# Nanobody variants against a Corynebacterium HAD family hydrolase

The target is a HAD family hydrolase from Corynebacterium, and the sequence used here may be a single domain of it.

Target sequence: MPEERAMELFQVYLKHYADSWRAYPDAVDALRRALATSATVGIFTNGAQDLQKDKLVRTGLWDDRLVMFATAQLGAAKPQPASYAAVLERLALPAESVLVIGDSLRNDVLGSRAAGMHAIHLDRTGAGEVASLREIEFA

Starting nanobody (VHH), the binder: QLQLVESGGGLVQAGGSLRLSCTASGSNTNMGWFRQGPGKEREFVAYILRRGGSTYYADSVKGRFTISRDNAKNTLYLQMNSLKSEDTAVYYCAAEDRAIAGPMVWGKGTRVTVSS

In silico complex, binder last:
Amino acid sequence: MPEERAMELFQVYLKHYADSWRAYPDAVDALRRALATSATVGIFTNGAQDLQKDKLVRTGLWDDRLVMFATAQLGAAKPQPASYAAVLERLALPAESVLVIGDSLRNDVLGSRAAGMHAIHLDRTGAGEVASLREIEFA
Amino acid sequence: QLQLVESGGGLVQAGGSLRLSCTASGSNTNMGWFRQGPGKEREFVAYILRRGGSTYYADSVKGRFTISRDNAKNTLYLQMNSLKSEDTAVYYCAAEDRAIAGPMVWGKGTRVTVSS
């Protein structure tokens, strides 16, 4: 049986500069490494799926293997408990097989942990568990 | 192995106060309180970072609950004021494992019932 797990990527893969978006360099590498595993790789984001996907396409981060979990389609936004439950329902996976990586301690990390998922707090100032996505090893 | 033991739960009238404690038997890590109400999903309540002591709260408890810890006693506290019936839940102490992406360590929980 294939190892079934999902990875949530990353509210922090993009940074806003004036009138444009740019990918963080470590996000391109991290997505590439994650997609090279047997895991399902996804984007769990507040907002509308089309808008968020468009940002990923424009910045070169989109890959057709990515699964979008946009809260407009889920019916509940982070940090509402129902948003994490909806992701798990869509994945049909146990919570403990899911890893969420994000920069929002409340929305990405603590909410996910409450739902039983694993989570890594990314804080580029060094106040989190990792300061760069390069610090994360994907099995 | 890190072990967490909660205490201080009980029955309290709405508008009342209660203080939860969580004694840790291990390393000093980031810690917090979570709760699961009847028929509800478990949710985040309050969190405190080891370094700097920064605190975070769920919107539903902000201004009413205060998380703190006593590093000398290896004890985490949750002061709950102005309690409401919707605060009725089993409250869990949780701490980060030392490993990146490791599972949270959970206590067995302590029940808080807020009567009207």

The site on the target spans helices (P81, A85, L105, R106, L110, R113, A114), a stretch of strand (H118, A119, I120) and loops (G116, G126, E129, V130). Numbering is sequential along each chain, with no antibody scheme.

In the starting design, binder F34, E41, R42, F44, Y47, Y56, D59, E96 and M104 meet the helices, while binder I100, A101 and P103 lie against the strand. Each variant makes one substitution in the template, meaning the best design so far. All structures and outcomes here come from prediction, and none from measurement.

## 1. A101L

What happens when binder A101, beside the target strand, becomes leucine?

A101L is computed to be strongly favorable and becomes the template. The alanine makes a backbone hydrogen bond to target H118 and rests against target I120. Leucine lacks that bond but reaches both I120 and target E129. Its neighbors change too: binder G102 gains a backbone-to-backbone hydrogen bond with target A119, and binder I100 leaves I120. The gain plausibly comes from the larger nonpolar side chain covering more surface, together with the new backbone pairing.

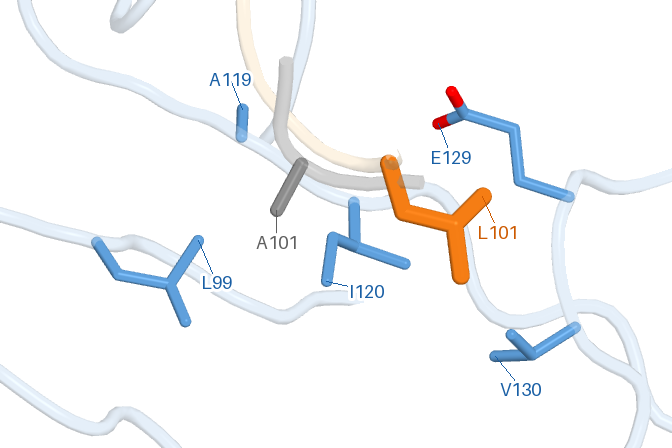
A101L, with the old side chain in gray, the new one in orange, and target L99, A119, I120, E129 and V130 in blue. The close-ups each come from a single predicted structure, whose polar contacts are dashed; a bond that most other predictions lack is treated as absent in the text.

## 2. Y47R

How does arginine fare in place of binder Y47, facing the helical part of the site?

Y47R is computed to be strongly unfavorable, so the template stands. In the template, tyrosine lies against target L110 and hydrogen bonds to target R113. With arginine, the binder has no reliably predicted placement. A likely reason is that L110 loses its aromatic partner while a positive charge arrives near R113.

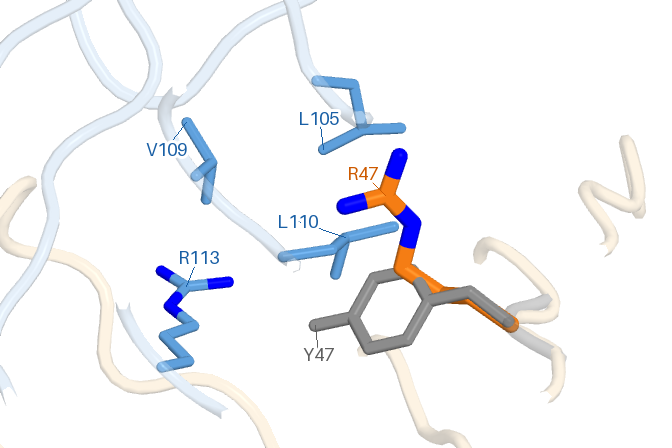
Y47R laid onto the earlier design's pose, with target L105, V109, L110 and R113.

## 3. G102I

What follows from replacing binder G102 with isoleucine?

The computed effect of G102I is very unfavorable, and glycine stays. Its backbone pairs with that of target A119, whereas the isoleucine variant cannot be docked with confidence. Glycine adopts backbone angles that are difficult for a beta-branched residue, so the substitution may disturb the shape the binder takes along the strand.

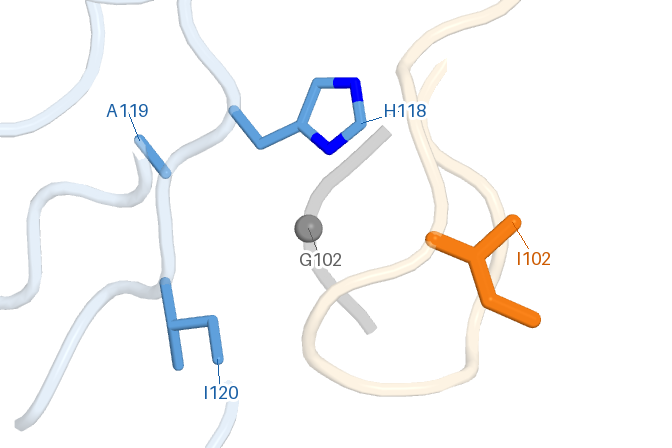
G102I laid onto the earlier design's pose, with target H118, A119 and I120.

## 4. M104E

How does the design respond when binder M104 becomes glutamate?

M104E is computed to be highly unfavorable and is dropped. Methionine presses against target R113. Glutamate could in principle pair with that arginine, but no dependable complex emerges. Methionine probably supplies flexible, nonpolar packing that a shorter, charged side chain cannot replace, especially as binder E96 already gives R113 an acidic partner.

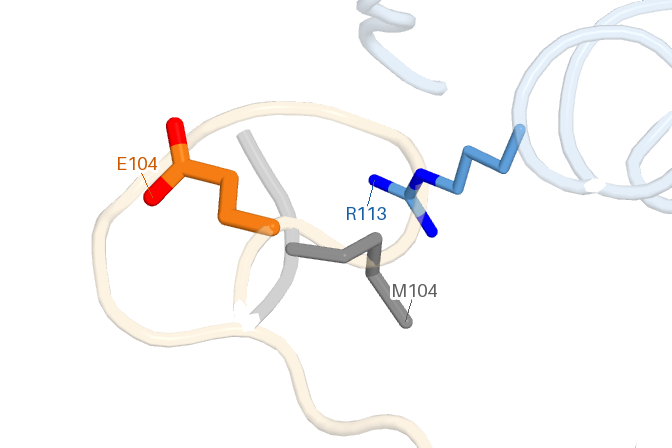
M104E laid onto the earlier design's pose, with target R113.

## 5. E96H

What does histidine do in place of binder E96?

By a large margin, E96H is computed to be unfavorable, and the template keeps glutamate. E96 packs against target R113 and forms a salt bridge with it, although it also sits near the like charge of target E129. With histidine, the binding geometry becomes uncertain. A mostly neutral side chain would ease the repulsion but give up the salt bridge, which suggests that the bridge matters more.

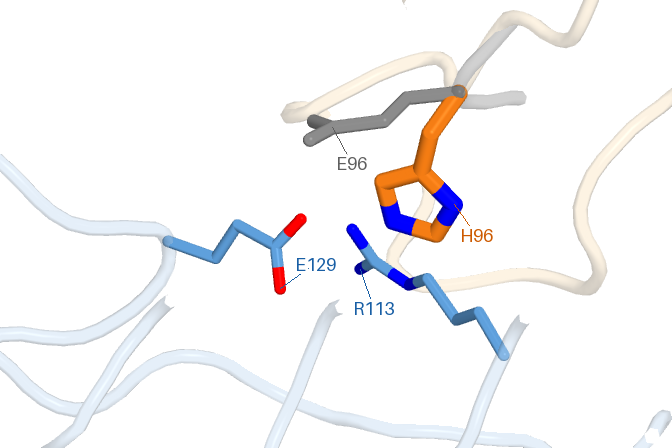
E96H with target R113 and E129.

## 6. Y47L

What if binder Y47 is exchanged for leucine?

Y47L is computed to be strongly unfavorable and is not carried forward. Tyrosine's contacts with target L110 and R113 give way to a complex with no trustworthy arrangement. Leucine is uncharged, so repulsion cannot be the whole explanation at this position. Like arginine, it lacks the flat ring and the hydroxyl, either of which may be important.

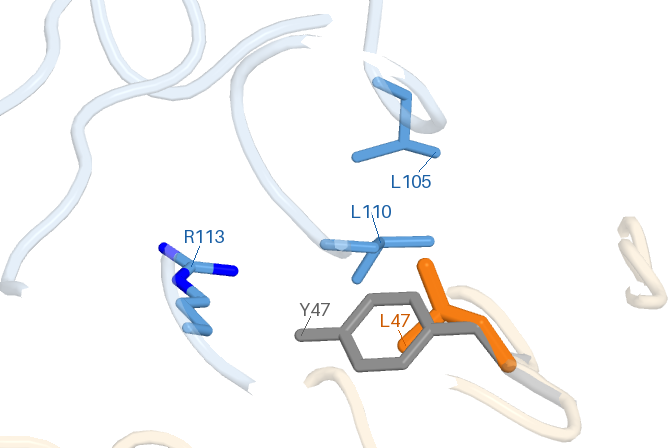
Y47L laid onto the earlier design's pose, with target L105, L110 and R113.

## 7. Y47V

How does valine compare with tyrosine at binder position 47?

Y47V is also computed to be very unfavorable, leaving tyrosine in the template. The prediction again settles on no clear placement. Valine is short and has no side-chain group that could hydrogen bond to target R113. Together, the replacements suggest that tyrosine suits this spot because it covers target L110 and reaches R113 at once.

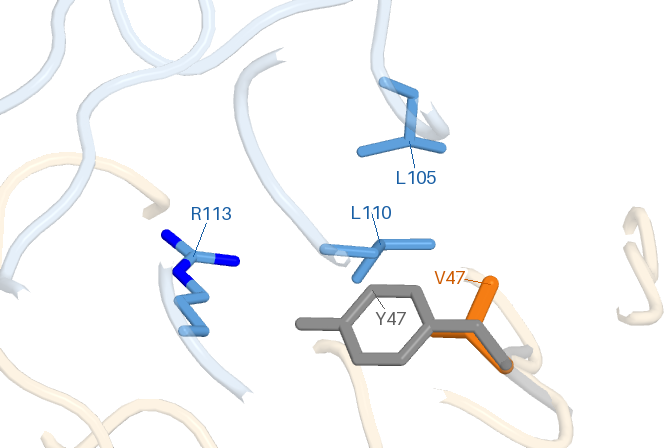
Y47V laid onto the earlier design's pose, with target L105, L110 and R113.

## 8. D97Y

What is the effect of changing binder D97, next to E96, to tyrosine?

The substitution is computed to be strongly unfavorable, so aspartate remains. D97 has no consistent contact with the target, yet the D97Y variant has no reliable bound position. The contacts do not explain this. One possibility is that aspartate helps shape the binder loop that carries E96 and L101.

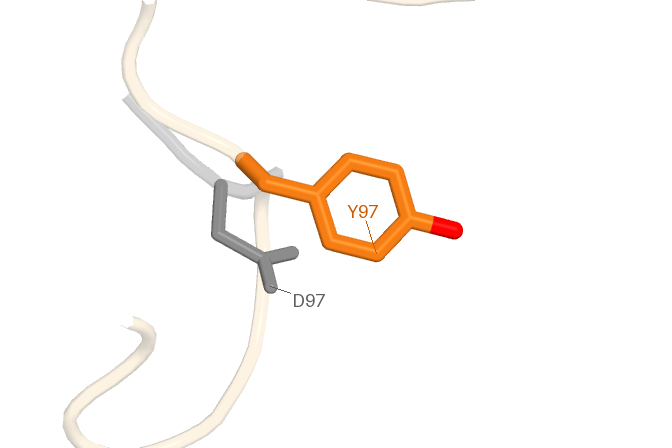
D97Y, with no target residue close enough to be drawn.

## 9. G102M

What happens with methionine in place of binder G102?

G102M is computed to be highly unfavorable, and the template is unchanged. Where glycine hydrogen bonds to the backbone of target A119, methionine leaves the complex poorly defined. Methionine is unbranched and flexible, so branching alone cannot account for the losses here. The local backbone may simply fit best with no side chain.

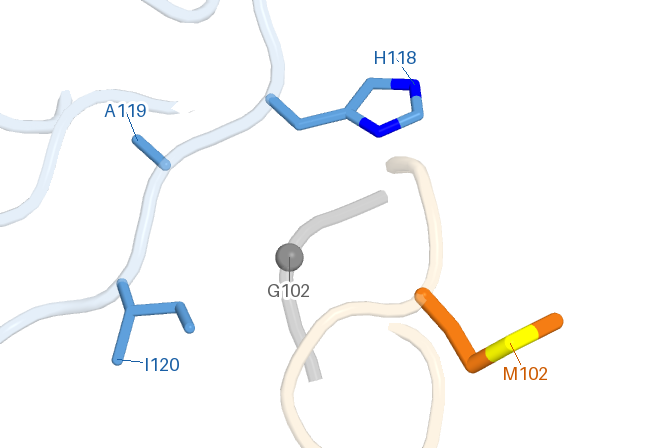
G102M laid onto the earlier design's pose, with target H118, A119 and I120.

## 10. R50A

How does the design fare when binder R50 becomes alanine?

R50A is computed to be favorable and joins A101L in the template. Neither arginine nor alanine touches the target consistently, so direct contacts offer no explanation. Removing a long, positively charged side chain might alter the nearby binder loop or the electrostatics toward a site bearing target R106 and R113, but this is conjecture.

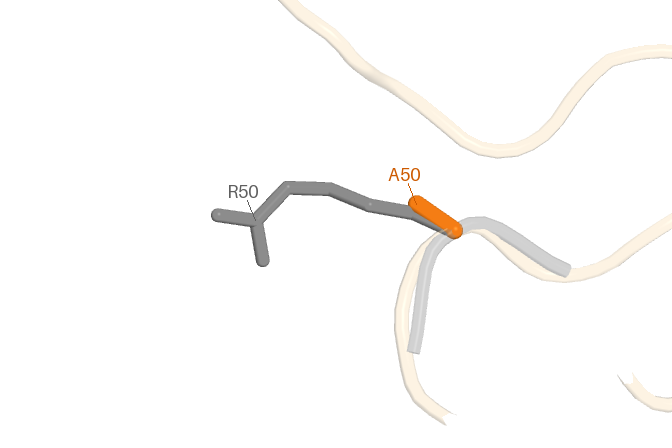
R50A, with no target residue close enough to be drawn.

## 11. M104Y

What comes of putting tyrosine in place of binder M104?

The computed outcome of M104Y is strongly unfavorable, and methionine is retained. M104 lies against target R113, while the tyrosine variant yields no credible pose. Aromatic rings often stack on arginine, but a broad, rigid ring may not fit here. Read alongside M104E, this points to a preference for a slim, pliable, nonpolar side chain.

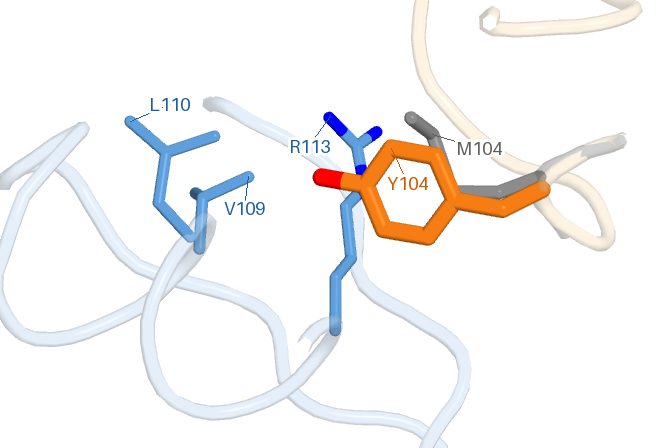
M104Y laid onto the earlier design's pose, with target V109, L110 and R113.

## 12. P103S

What changes when binder P103, alongside the target strand, becomes serine?

P103S is computed to be favorable, and the template now carries it with A101L and R50A. Proline rests on target H118, whereas serine hydrogen bonds to it. The packing of binder L101 against target E129, seen earlier with A101L, also reappears. The benefit could come from the new bond or from removing proline, which restricts the backbone and has no amide hydrogen to donate.

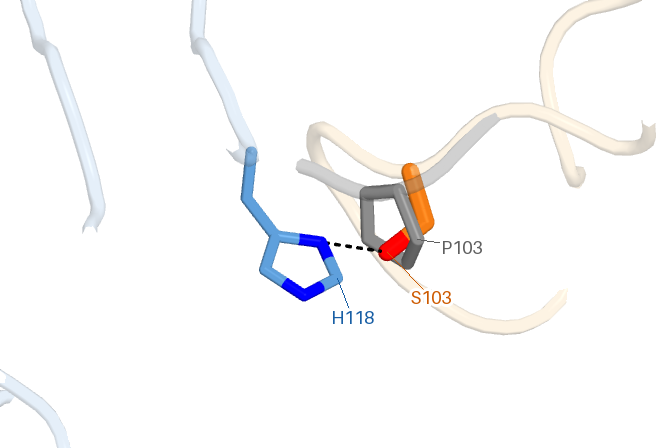
P103S with target H118.

## 13. S103G

How does glycine compare with the serine now at binder position 103?

S103G is computed to be about neutral, so the template keeps serine. The hydrogen bond to target H118 disappears, and glycine only grazes that residue. Since this makes little difference, the advantage of serine over proline probably owes more to a freer backbone than to the bond.

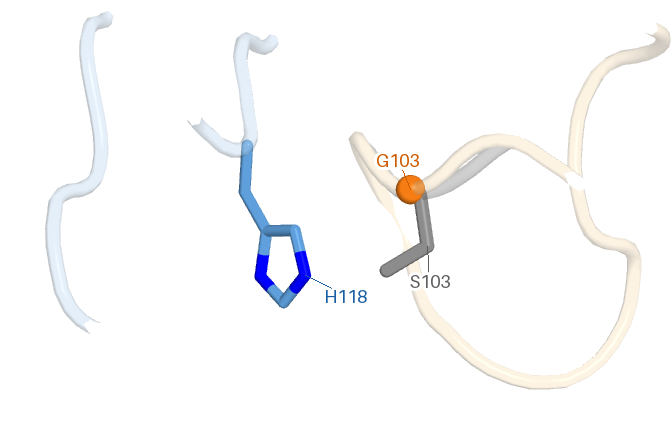
S103G with target H118.

## 14. G102F

What does phenylalanine do in place of binder G102?

G102F is computed to be unfavorable and is set aside. Phenylalanine keeps glycine's backbone pairing with target A119, adds a backbone hydrogen bond to target R113, and packs against target A119, I120 and E129. Binder F44 also gains contact with target R106. However, binder R42 stops packing against target A114, binder Y47 loses its hydrogen bond to R113, and binder E96 no longer packs against R113.

Making room for the ring appears to shift the binder at the expense of its hold on the helical patch. The loss is milder than with isoleucine or methionine, but those were tried on an earlier template, so the side chains cannot be ranked directly.

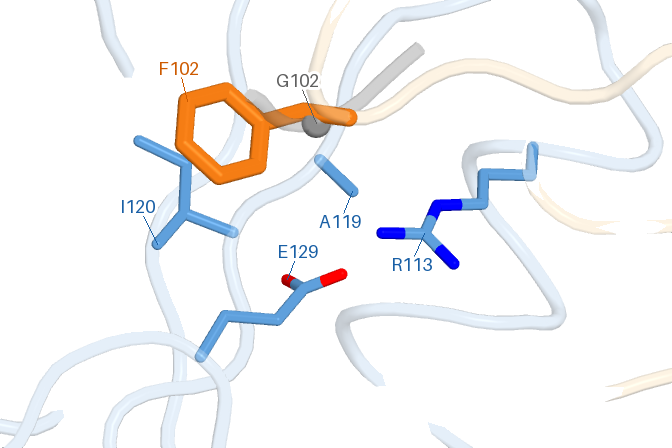
G102F with target R113, A119, I120 and E129.

## 15. L101H

What results when binder L101 is replaced by histidine?

L101H is computed to be unfavorable, and leucine stays. Leucine sits against target I120 and E129, while histidine hardly reaches either, and binder S103 loses its hydrogen bond to target H118. S103G suggests that this bond is worth little, so lost packing is the likelier cause. A flat, polar ring seems a poorer match for I120 than an aliphatic side chain.

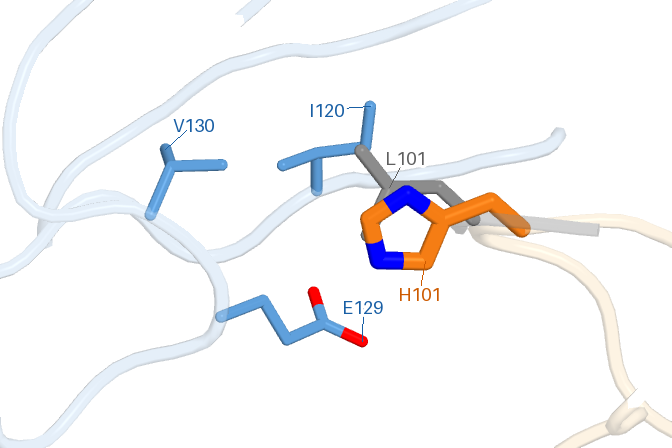
L101H with target I120, E129 and V130.

## 16. Y56M

How does methionine fare in place of binder Y56, on the helical side of the site?

Y56M is computed to make little difference, and the template retains tyrosine. Tyrosine contacts target L105, and methionine contacts both L105 and target R106. Either side chain apparently offers enough nonpolar surface for L105, and the added contact brings no clear advantage.

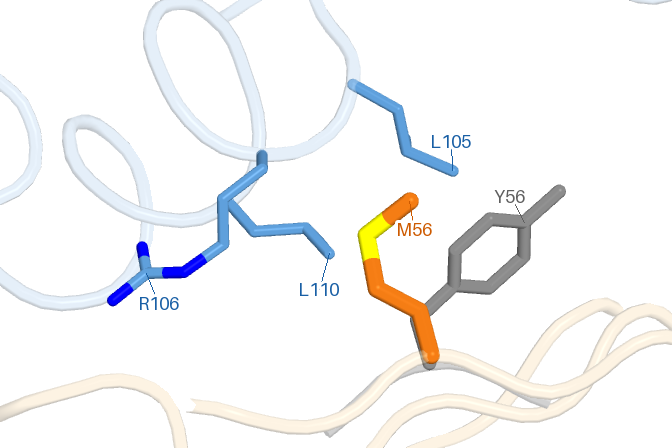
Y56M with target L105, R106 and L110.

## The final design and what the target wants

The best design overall is the template from variant 12, which carries A101L, R50A and P103S. Relative to the start it is computed to be strongly favorable, and its interface is predicted with confidence.

Final sequence: QLQLVESGGGLVQAGGSLRLSCTASGSNTNMGWFRQGPGKEREFVAYILARGGSTYYADSVKGRFTISRDNAKNTLYLQMNSLKSEDTAVYYCAAEDRAILGSMVWGKGTRVTVSS

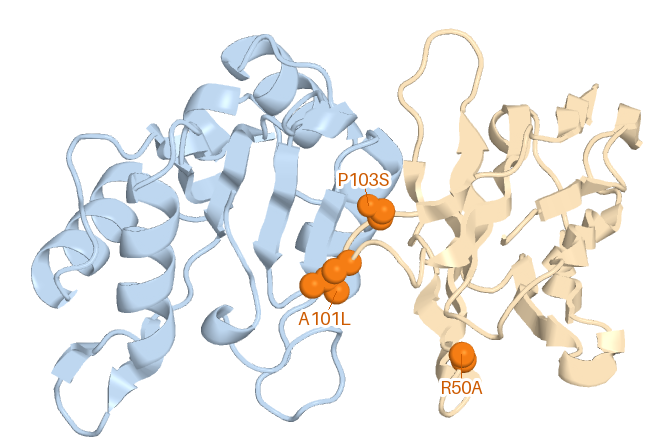
The whole final complex, with the target in pale blue, the binder in pale orange, and the side chains changed by A101L, R50A and P103S as orange spheres.

On the helical patch, the predictions favor surrounding target R113 with complementary chemistry: a salt bridge from binder E96, flexible nonpolar packing from binder M104, and a hydrogen bond from binder Y47, which also covers target L110. Every replacement tried at these binder positions is computed to be strongly unfavorable.

Along the strand, they favor an aliphatic leucine at binder position 101 against target I120 and E129, glycine at 102 pairing with the backbone of target A119, and serine or glycine at 103 beside target H118. Elsewhere in the binder, position 56 accepts tyrosine or methionine, while alanine is preferred to arginine at 50 and aspartate to tyrosine at 97, for reasons the contacts do not reveal.

Other modelled contacts are untested by substitution. These include binder F34 and F44 on target L110, binder R42 on target A114, binder E41 on target P81 and A85, binder W106 on target R113, and the salt bridge from binder D59 to target R106.

The predictions argue against alanine or histidine at binder position 101, a bulky residue at 102 and proline at 103. Above all, they favor leaving the contacts around target R113 intact, even when a substitution offers new ones elsewhere.